The target is a bacterial DUF3303 domain-containing protein.

Target sequence: MRMMMKVSFPVEKANKALKEGMLQKTVMGFAETAKPEAVYFTTEYGKRTGLLFFEMNDSTMMPSLAEPFFQNLDAEVTWSPVMNLVDLKAGLEKSGKII

Starting minibinder: GKESLEEKYRRLRIMVQILLWIKQGEEEEEDLTEEQRKFKALAEEAAELMEKVDEVEDTDPEGAEKYLDAIEALFDKLRELLN

The predicted pose of the binder on its target:
């Protein structure tokens, strides 16, 4: 299942983690584990925010992906299943509602 | 399974993008520790190598793979630096 993991970091914690190398370690660890297909970086409510797109085989992946962000960065983590255009077309065809 | 060249390219490109996002924090050179200066230098080198991958990927896939291997070696050094 295609998933978006959104991670937002408190400003002071992220500044400290950047100086200490913890931000780098945590985000690189995610990239090696989840092997994301796409990443986007923005700010949200004044906080550094990552939008990380990857394949989730099942929900048992969630603790290993999220806990490093919780513990190392005090991050806010949210999860959203997502579709690209191929997924959307296939889903609508399966439902029998559009082609 | 064994990682294909395309999978390796995509993985390392994403890792370099993450590394550059982290580096965007504006620090004066004089405020950086020695470890932070080494990290910044390795990040800049990785980004330069990725540009070379992008320049040759369509015309010299063996050369592109050599640049990708060099980038992966830099990430090994970055991991050691962050421990």
């Amino acid at each position: 299942m295609r998933m978006m993991m959104k991670v937002s970091f408190p400003v002071e914690k992220a500044n400290k983690a950047l100086k200490e190398g913890m931000l780098q370690k945590t985000v690189m660890g995610f990239a090696e584990t989840a092997k994301p297909e796409a990443v986007y970086f923005t700010t949200e409510y004044g906080k550094r925010t990552g939008l990380l797109f990857f394949e989730m085989n099942d929900s048992t992946m969630m603790p290993s992906l999220a806990e490093p962000f919780f513990q190392n960065l005090d991050a806010e983590v949210t999860w959203s299943p997502v579709m690209n255009l191929v997924d959307l077309k296939a889903g609508l065809e399966k439902s029998g509602k559009i082609i | 399974g064994k990682e294909s060249l395309e999978e390796k390219y995509r993985r390392l490109r994403i890792m370099v993008q993450i590394l550059l996002w982290i580096k965007q924090g504006e620090e004066e050179e004089e405020d950086l520790t020695e470890e932070q200066r080494k990290f910044k230098a390795l990040a800049e080198e990785a980004a330069e190598l990725m540009e070379k991958v992008d320049e040759v990927e369509d015309t010299d896939p063996e050369g592109a793979e050599k640049y990708l291997d060099a980038i992966e070696a830099l990430f090994d050094k970055l991991r050691e630096l962050l421990n």

Every structure and effect on binding described here comes from computation rather than experiment.

Problem: Is the effect on affinity of changing the binder's arginine 37 to lysine positive, negative, or null?

Solution: Null, by prediction. Neither side chain makes lasting target contact from this spot in helix 2. The parent sequence, meaning the best design so far, changes only when a variant improves on it, so Arg37 stays.

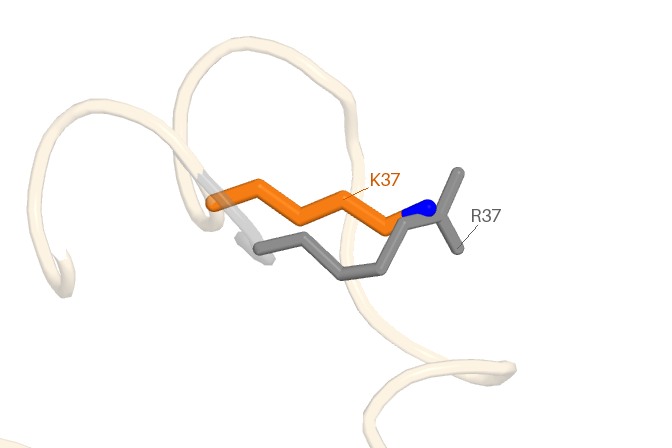
Arginine 37 to lysine, with the old side chain gray and the new one orange; target residues, blue when shown, are out of range here. Throughout, dashed lines are the polar contacts of just the one model drawn; a bond that most other predictions lack is treated as absent in the text.

Problem: Does changing tryptophan 21 to isoleucine reduce the binder's hold on the target?

Solution: Yes, the predicted hold is reduced. Trp21, in helix 1, rests against the target's Phe9, Val27 and Phe41, whereas the variant cannot be placed reliably. Isoleucine is probably too small to replace the broad ring on this hydrophobic patch.

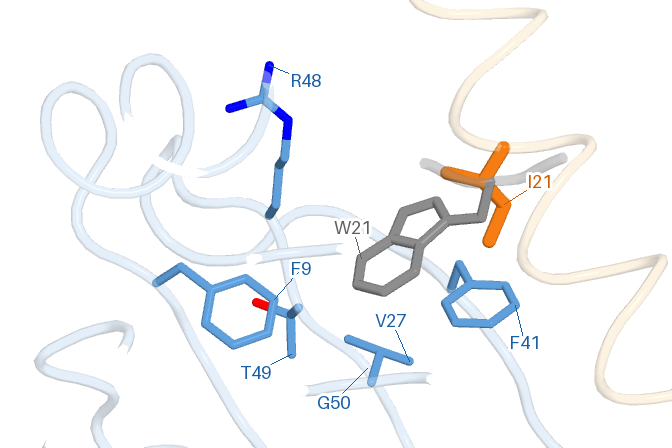
Tryptophan 21 to isoleucine, overlaid on the parent's pose near target Phe9, Val27, Phe41 and Arg48.

Problem: Can changing glutamate 27 to glutamine be regarded as beneficial for engaging the target?

Solution: No, it is modelled as inconsequential. Glu27, in helix 1, only grazes target Lys19, and glutamine finds no steady partner, so this negative charge seems to contribute little.

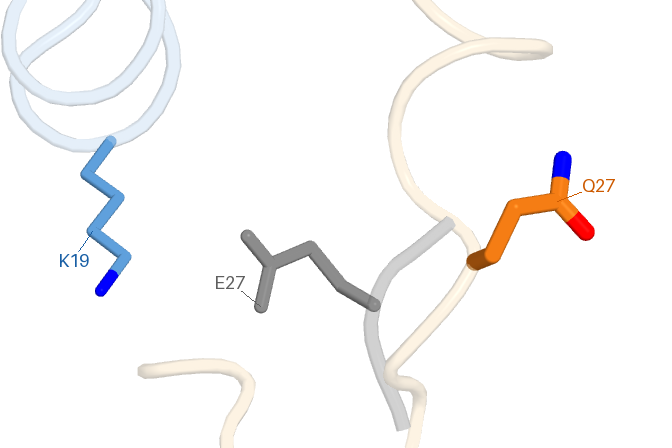
Glutamate 27 to glutamine, beside target Lys19.

Problem: Does changing phenylalanine 39 to leucine strengthen, weaken or preserve binding?

Solution: It preserves binding, by this estimate. The helix 2 residue loses its contact with target Gln24 and the binder shifts. Trp21 leaves target Phe9 and Val27 while Met15 and Ile18 reach target Met28, so gains may offset losses.

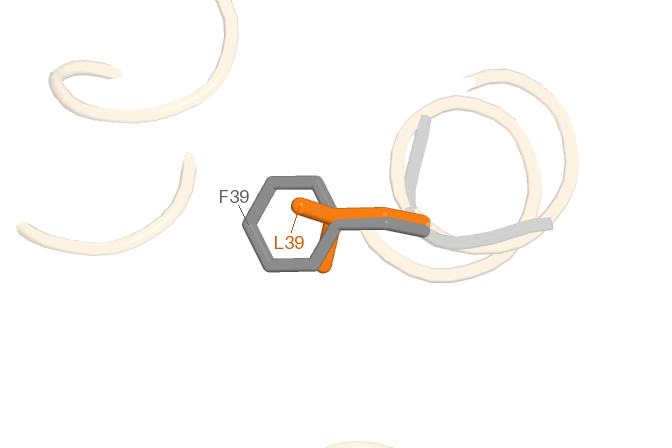
Phenylalanine 39 to leucine, with the parent overlaid on the new pose.

Problem: Is changing isoleucine 14 to glycine positive, negative or null for affinity?

Solution: The predicted effect is negative. Ile14 lies against target Pro36, Glu37 and Val39, and without it no dependable binding arrangement emerges. Glycine removes the side chain and may also loosen helix 1.

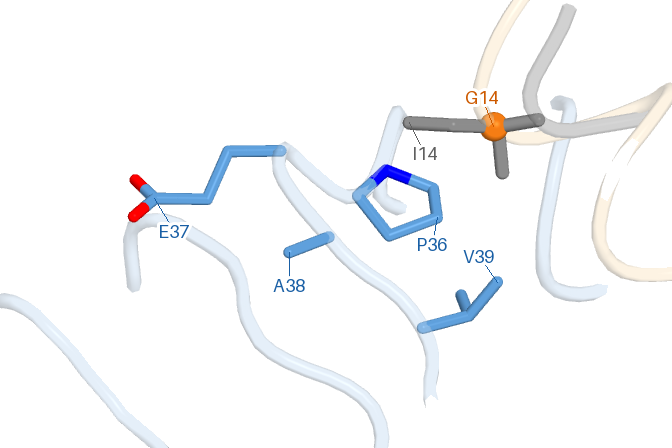
Isoleucine 14 to glycine, facing target Pro36, Glu37, Ala38 and Val39.

Problem: Does changing leucine 78 to histidine loosen the binder's hold?

Solution: No, the computed hold is about the same. Leu78, in helix 3, brushes target Met28, and histidine gives that up. The binder shifts, losing some Ile14 and Trp21 contacts but bringing Glu3 and Arg11 against target Lys35, perhaps in compensation.

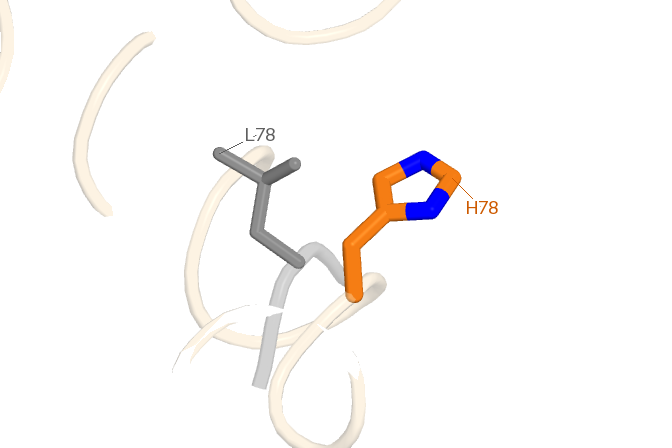
Leucine 78 to histidine, with the parent overlaid on the new pose.

Problem: Is changing glutamate 26 to leucine beneficial for engagement?

Solution: Yes, the predicted benefit is large. Glu26, in helix 1, has no stable partner, but leucine meets target Leu18, plausibly extending the hydrophobic interface. Binder Trp21 also gains target Leu23 and Arg48, while Leu82 loses target Lys25. This variant becomes the parent sequence.

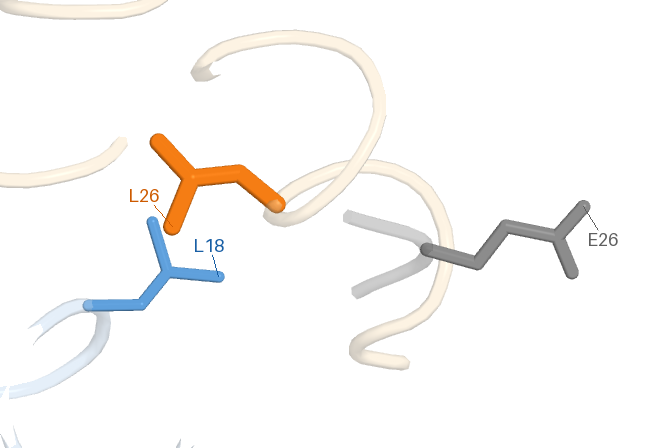
Glutamate 26 to leucine beside target Leu18, with the parent overlaid on the new pose.

Problem: What is the best estimate for glutamine 36 to isoleucine: stronger, weaker or preserved binding?

Solution: Stronger, by prediction. Gln36, in helix 2, hydrogen-bonds to the backbone of target Lys19, whereas isoleucine nestles against that residue. Lysine has a long hydrocarbon stem, and covering it may be worth more than a bond that water can replace. Ile36 is carried forward.

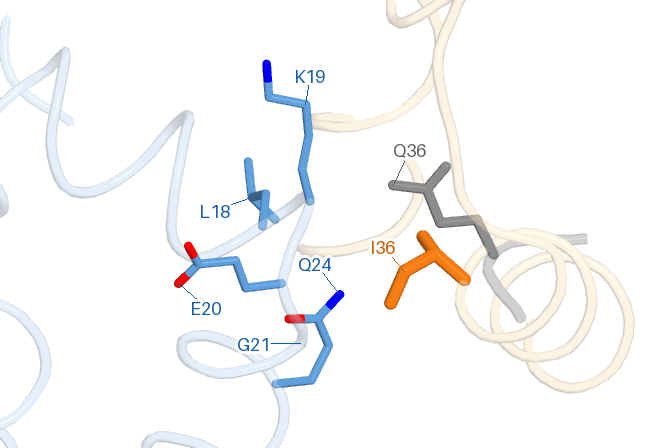
Glutamine 36 to isoleucine, near target Lys19 and its neighbours.

Problem: Is the effect of changing isoleucine 18 to phenylalanine positive, negative, or null?

Solution: Negative for predicted affinity. From helix 1, Ile18 touches target Val27 and Phe41. The ring keeps both and adds target Phe30, Ala31, Pro36, Val39 and Leu52, while binder Trp21 trades target Leu23 for Val27. These broader contacts do not explain the decline.

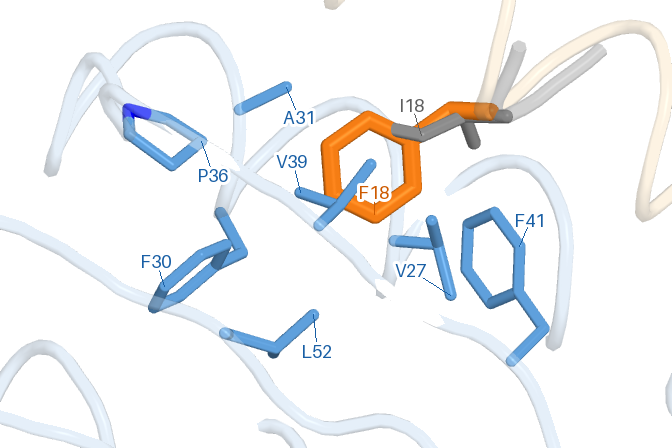
Isoleucine 18 to phenylalanine, among target residues including Val27, Phe30, Phe41 and Leu52.

Problem: Does changing phenylalanine 75 to valine reduce the hold on the target?

Solution: No, the modelled hold becomes firmer. Phe75, in helix 3, leans on target Met28, which valine hardly reaches. However, binder Met15 now meets Met28, and Leu82 meets target Gly21, suggesting that the smaller residue lets others settle in. Val75 joins the parent sequence.

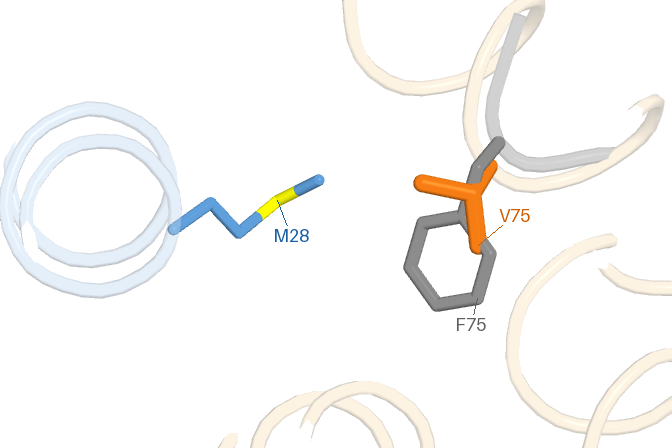
Phenylalanine 75 to valine, beside target Met28.

Problem: Can changing glutamine 17 to threonine be counted as beneficial?

Solution: No, it is predicted to be inconsequential. Threonine keeps this helix 1 position's contact with target Val39 and adds Phe41, but binder Ile36 loses target Lys19, possibly cancelling any gain.

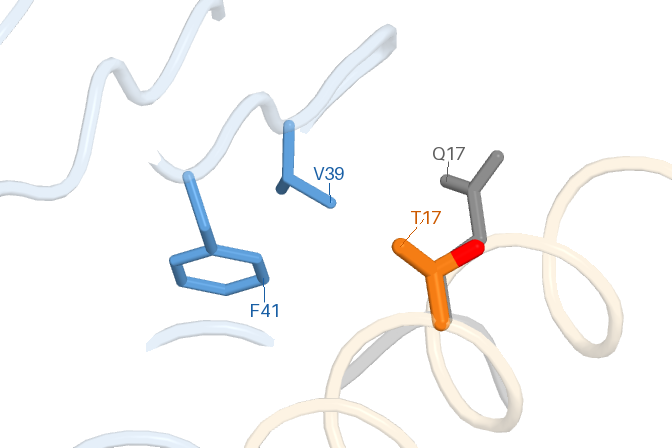
Glutamine 17 to threonine, facing target Val39 and Phe41.

Problem: Does changing arginine 79 to lysine strengthen, weaken or preserve binding?

Solution: It is expected to preserve binding. Either residue forms a salt bridge from helix 3 to target Glu32, so the shape of the positive group appears unimportant.

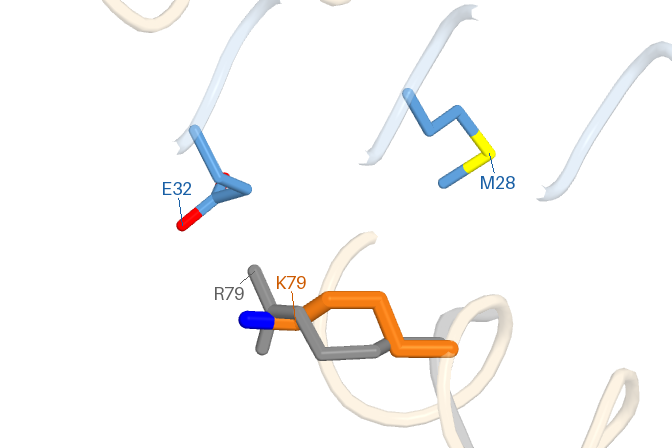
Arginine 79 to lysine, near target Met28 and Glu32.

Problem: Is changing leucine 78 to lysine positive, negative or null for affinity?

Solution: Strongly negative, by prediction. The light touch on target Met28 disappears, binder Phe39 also loses Met28, and Ile36 loses target Lys19, though contacts form elsewhere. Histidine gives up the same light touch harmlessly in an earlier parent, so lysine's full charge may be what disturbs the packing around helix 3.

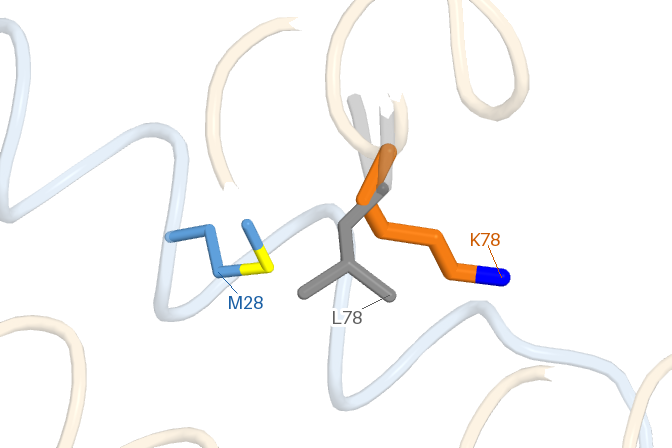
Leucine 78 to lysine, near target Met28.

Problem: Does changing glycine 25 to glutamate weaken the binder's grip?

Solution: No, the predicted grip tightens. Gly25, in helix 1, scarcely reaches target Leu18. Glutamate lies against it and forms a salt bridge with target Arg48, so both its stem and its charge probably help. Elsewhere, binder Glu30 gains a backbone hydrogen bond with target Lys19, and Trp21 loses target Phe9. The substitution is kept.

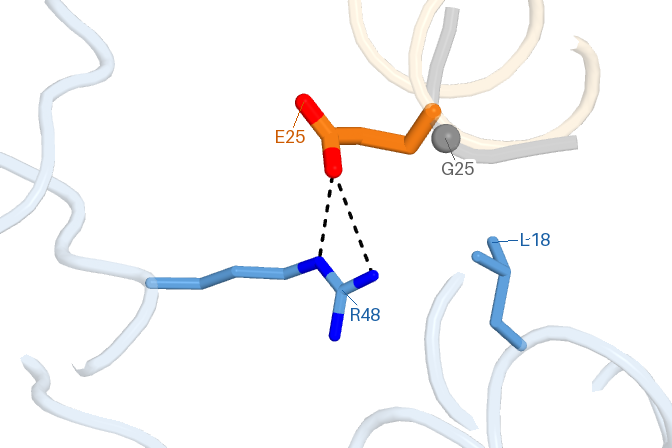
Glycine 25 to glutamate, with target Leu18 and Arg48.

Problem: Is changing glutamate 35 to arginine beneficial for engaging the target?

Solution: No, the computed effect is negligible. Glu35, in helix 2, has no regular target contact, while arginine hydrogen-bonds to the backbone of target Glu20. Pinning down such a flexible side chain may cost what the bond earns.

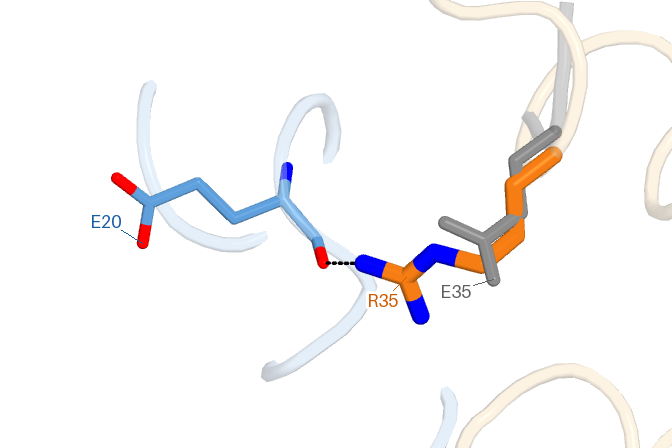
Glutamate 35 to arginine, beside target Glu20.

Problem: With Val75 and Glu25 now in the binder, does changing isoleucine 18 to phenylalanine strengthen, weaken or preserve binding?

Solution: It preserves binding, by this estimate. The ring again reaches beyond target Val27 and Phe41 to residues including Phe30 and Leu52, but this time binder Trp21 keeps target Leu23. The surroundings may now accommodate the bulk better, yet without an improvement Ile18 stays.

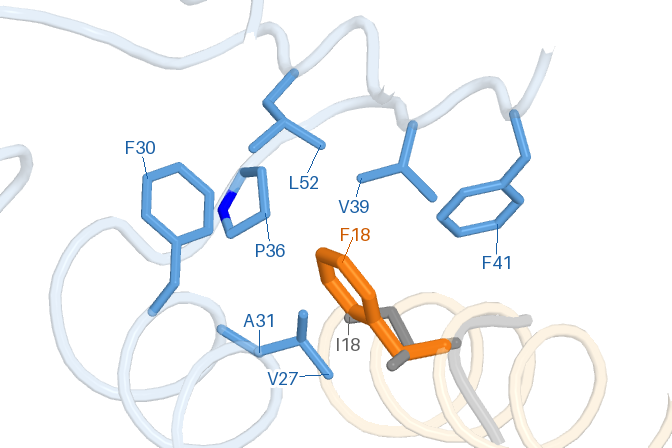
Isoleucine 18 to phenylalanine in the current parent, near target Val27, Phe30, Phe41 and Leu52.

Problem: Is the effect of changing glutamate 29 to serine positive, negative, or null?

Solution: Null for modelled affinity. Glu29, in the loop after helix 1, rests on target Lys19, while serine only skims target Leu18 and Lys19. The longer side chain seems dispensable.

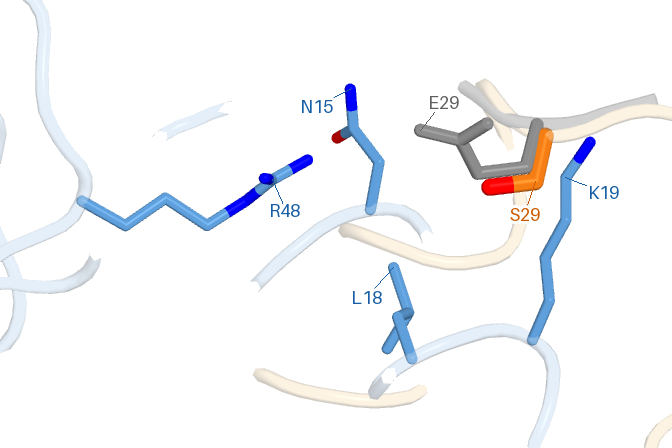
Glutamate 29 to serine, near target Asn15, Leu18, Lys19 and Arg48.

Problem: Does changing glutamate 30 to aspartate reduce the binder's hold?

Solution: No, the predicted hold is essentially unaffected. This loop residue loses its backbone hydrogen bond with target Lys19 and gains no steady replacement, which suggests the bond adds little.

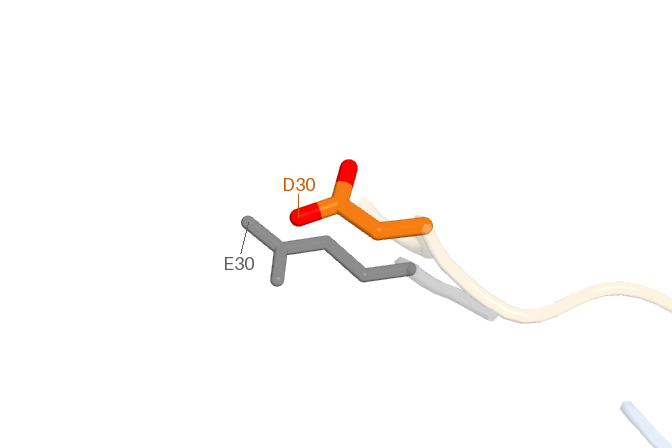
Glutamate 30 to aspartate, with no target residue near enough to show.

The best design combines glutamate 26 to leucine, glutamine 36 to isoleucine, phenylalanine 75 to valine and glycine 25 to glutamate. It is predicted to bind far better than the starting minibinder, and its interface is modelled with confidence.

Final sequence: GKESLEEKYRRLRIMVQILLWIKQELEEEEDLTEEIRKFKALAEEAAELMEKVDEVEDTDPEGAEKYLDAIEALVDKLRELLN

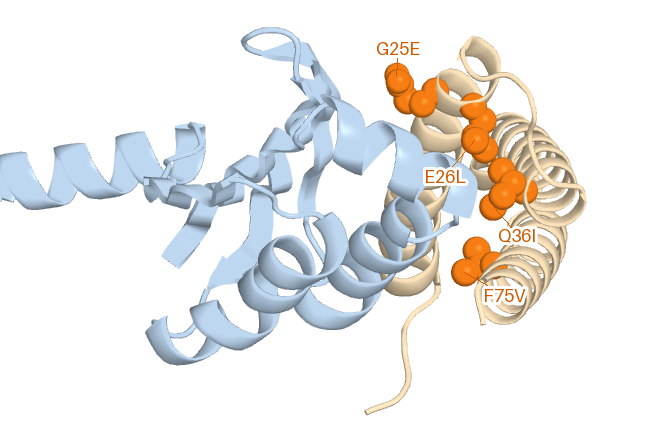
The final complex, with the target pale blue, the binder pale orange and the substituted side chains as orange spheres.

For this target, the predictions favor a hydrophobic face on the binder's helix 1. Ile14 covers target Pro36 and Val39, Ile18 meets target Val27 and Phe41, and the large ring of Trp21 spans target Leu23, Phe41 and Arg48. They reward extending that face with leucine at 26 against target Leu18, glutamate at 25 paired with target Arg48, and, from helix 2, isoleucine at 36 against target Lys19. In helix 3, they prefer compact valine to phenylalanine at 75, and accept either arginine or lysine at 79 opposite target Glu32.

The predictions argue against stripping the side chain from binder position 14, shrinking the one at 21, or putting lysine at 78. Phenylalanine at 18 is neutral at best despite its wider reach, and the polar swaps tried at 27, 29, 30, 35 and 37 make little difference.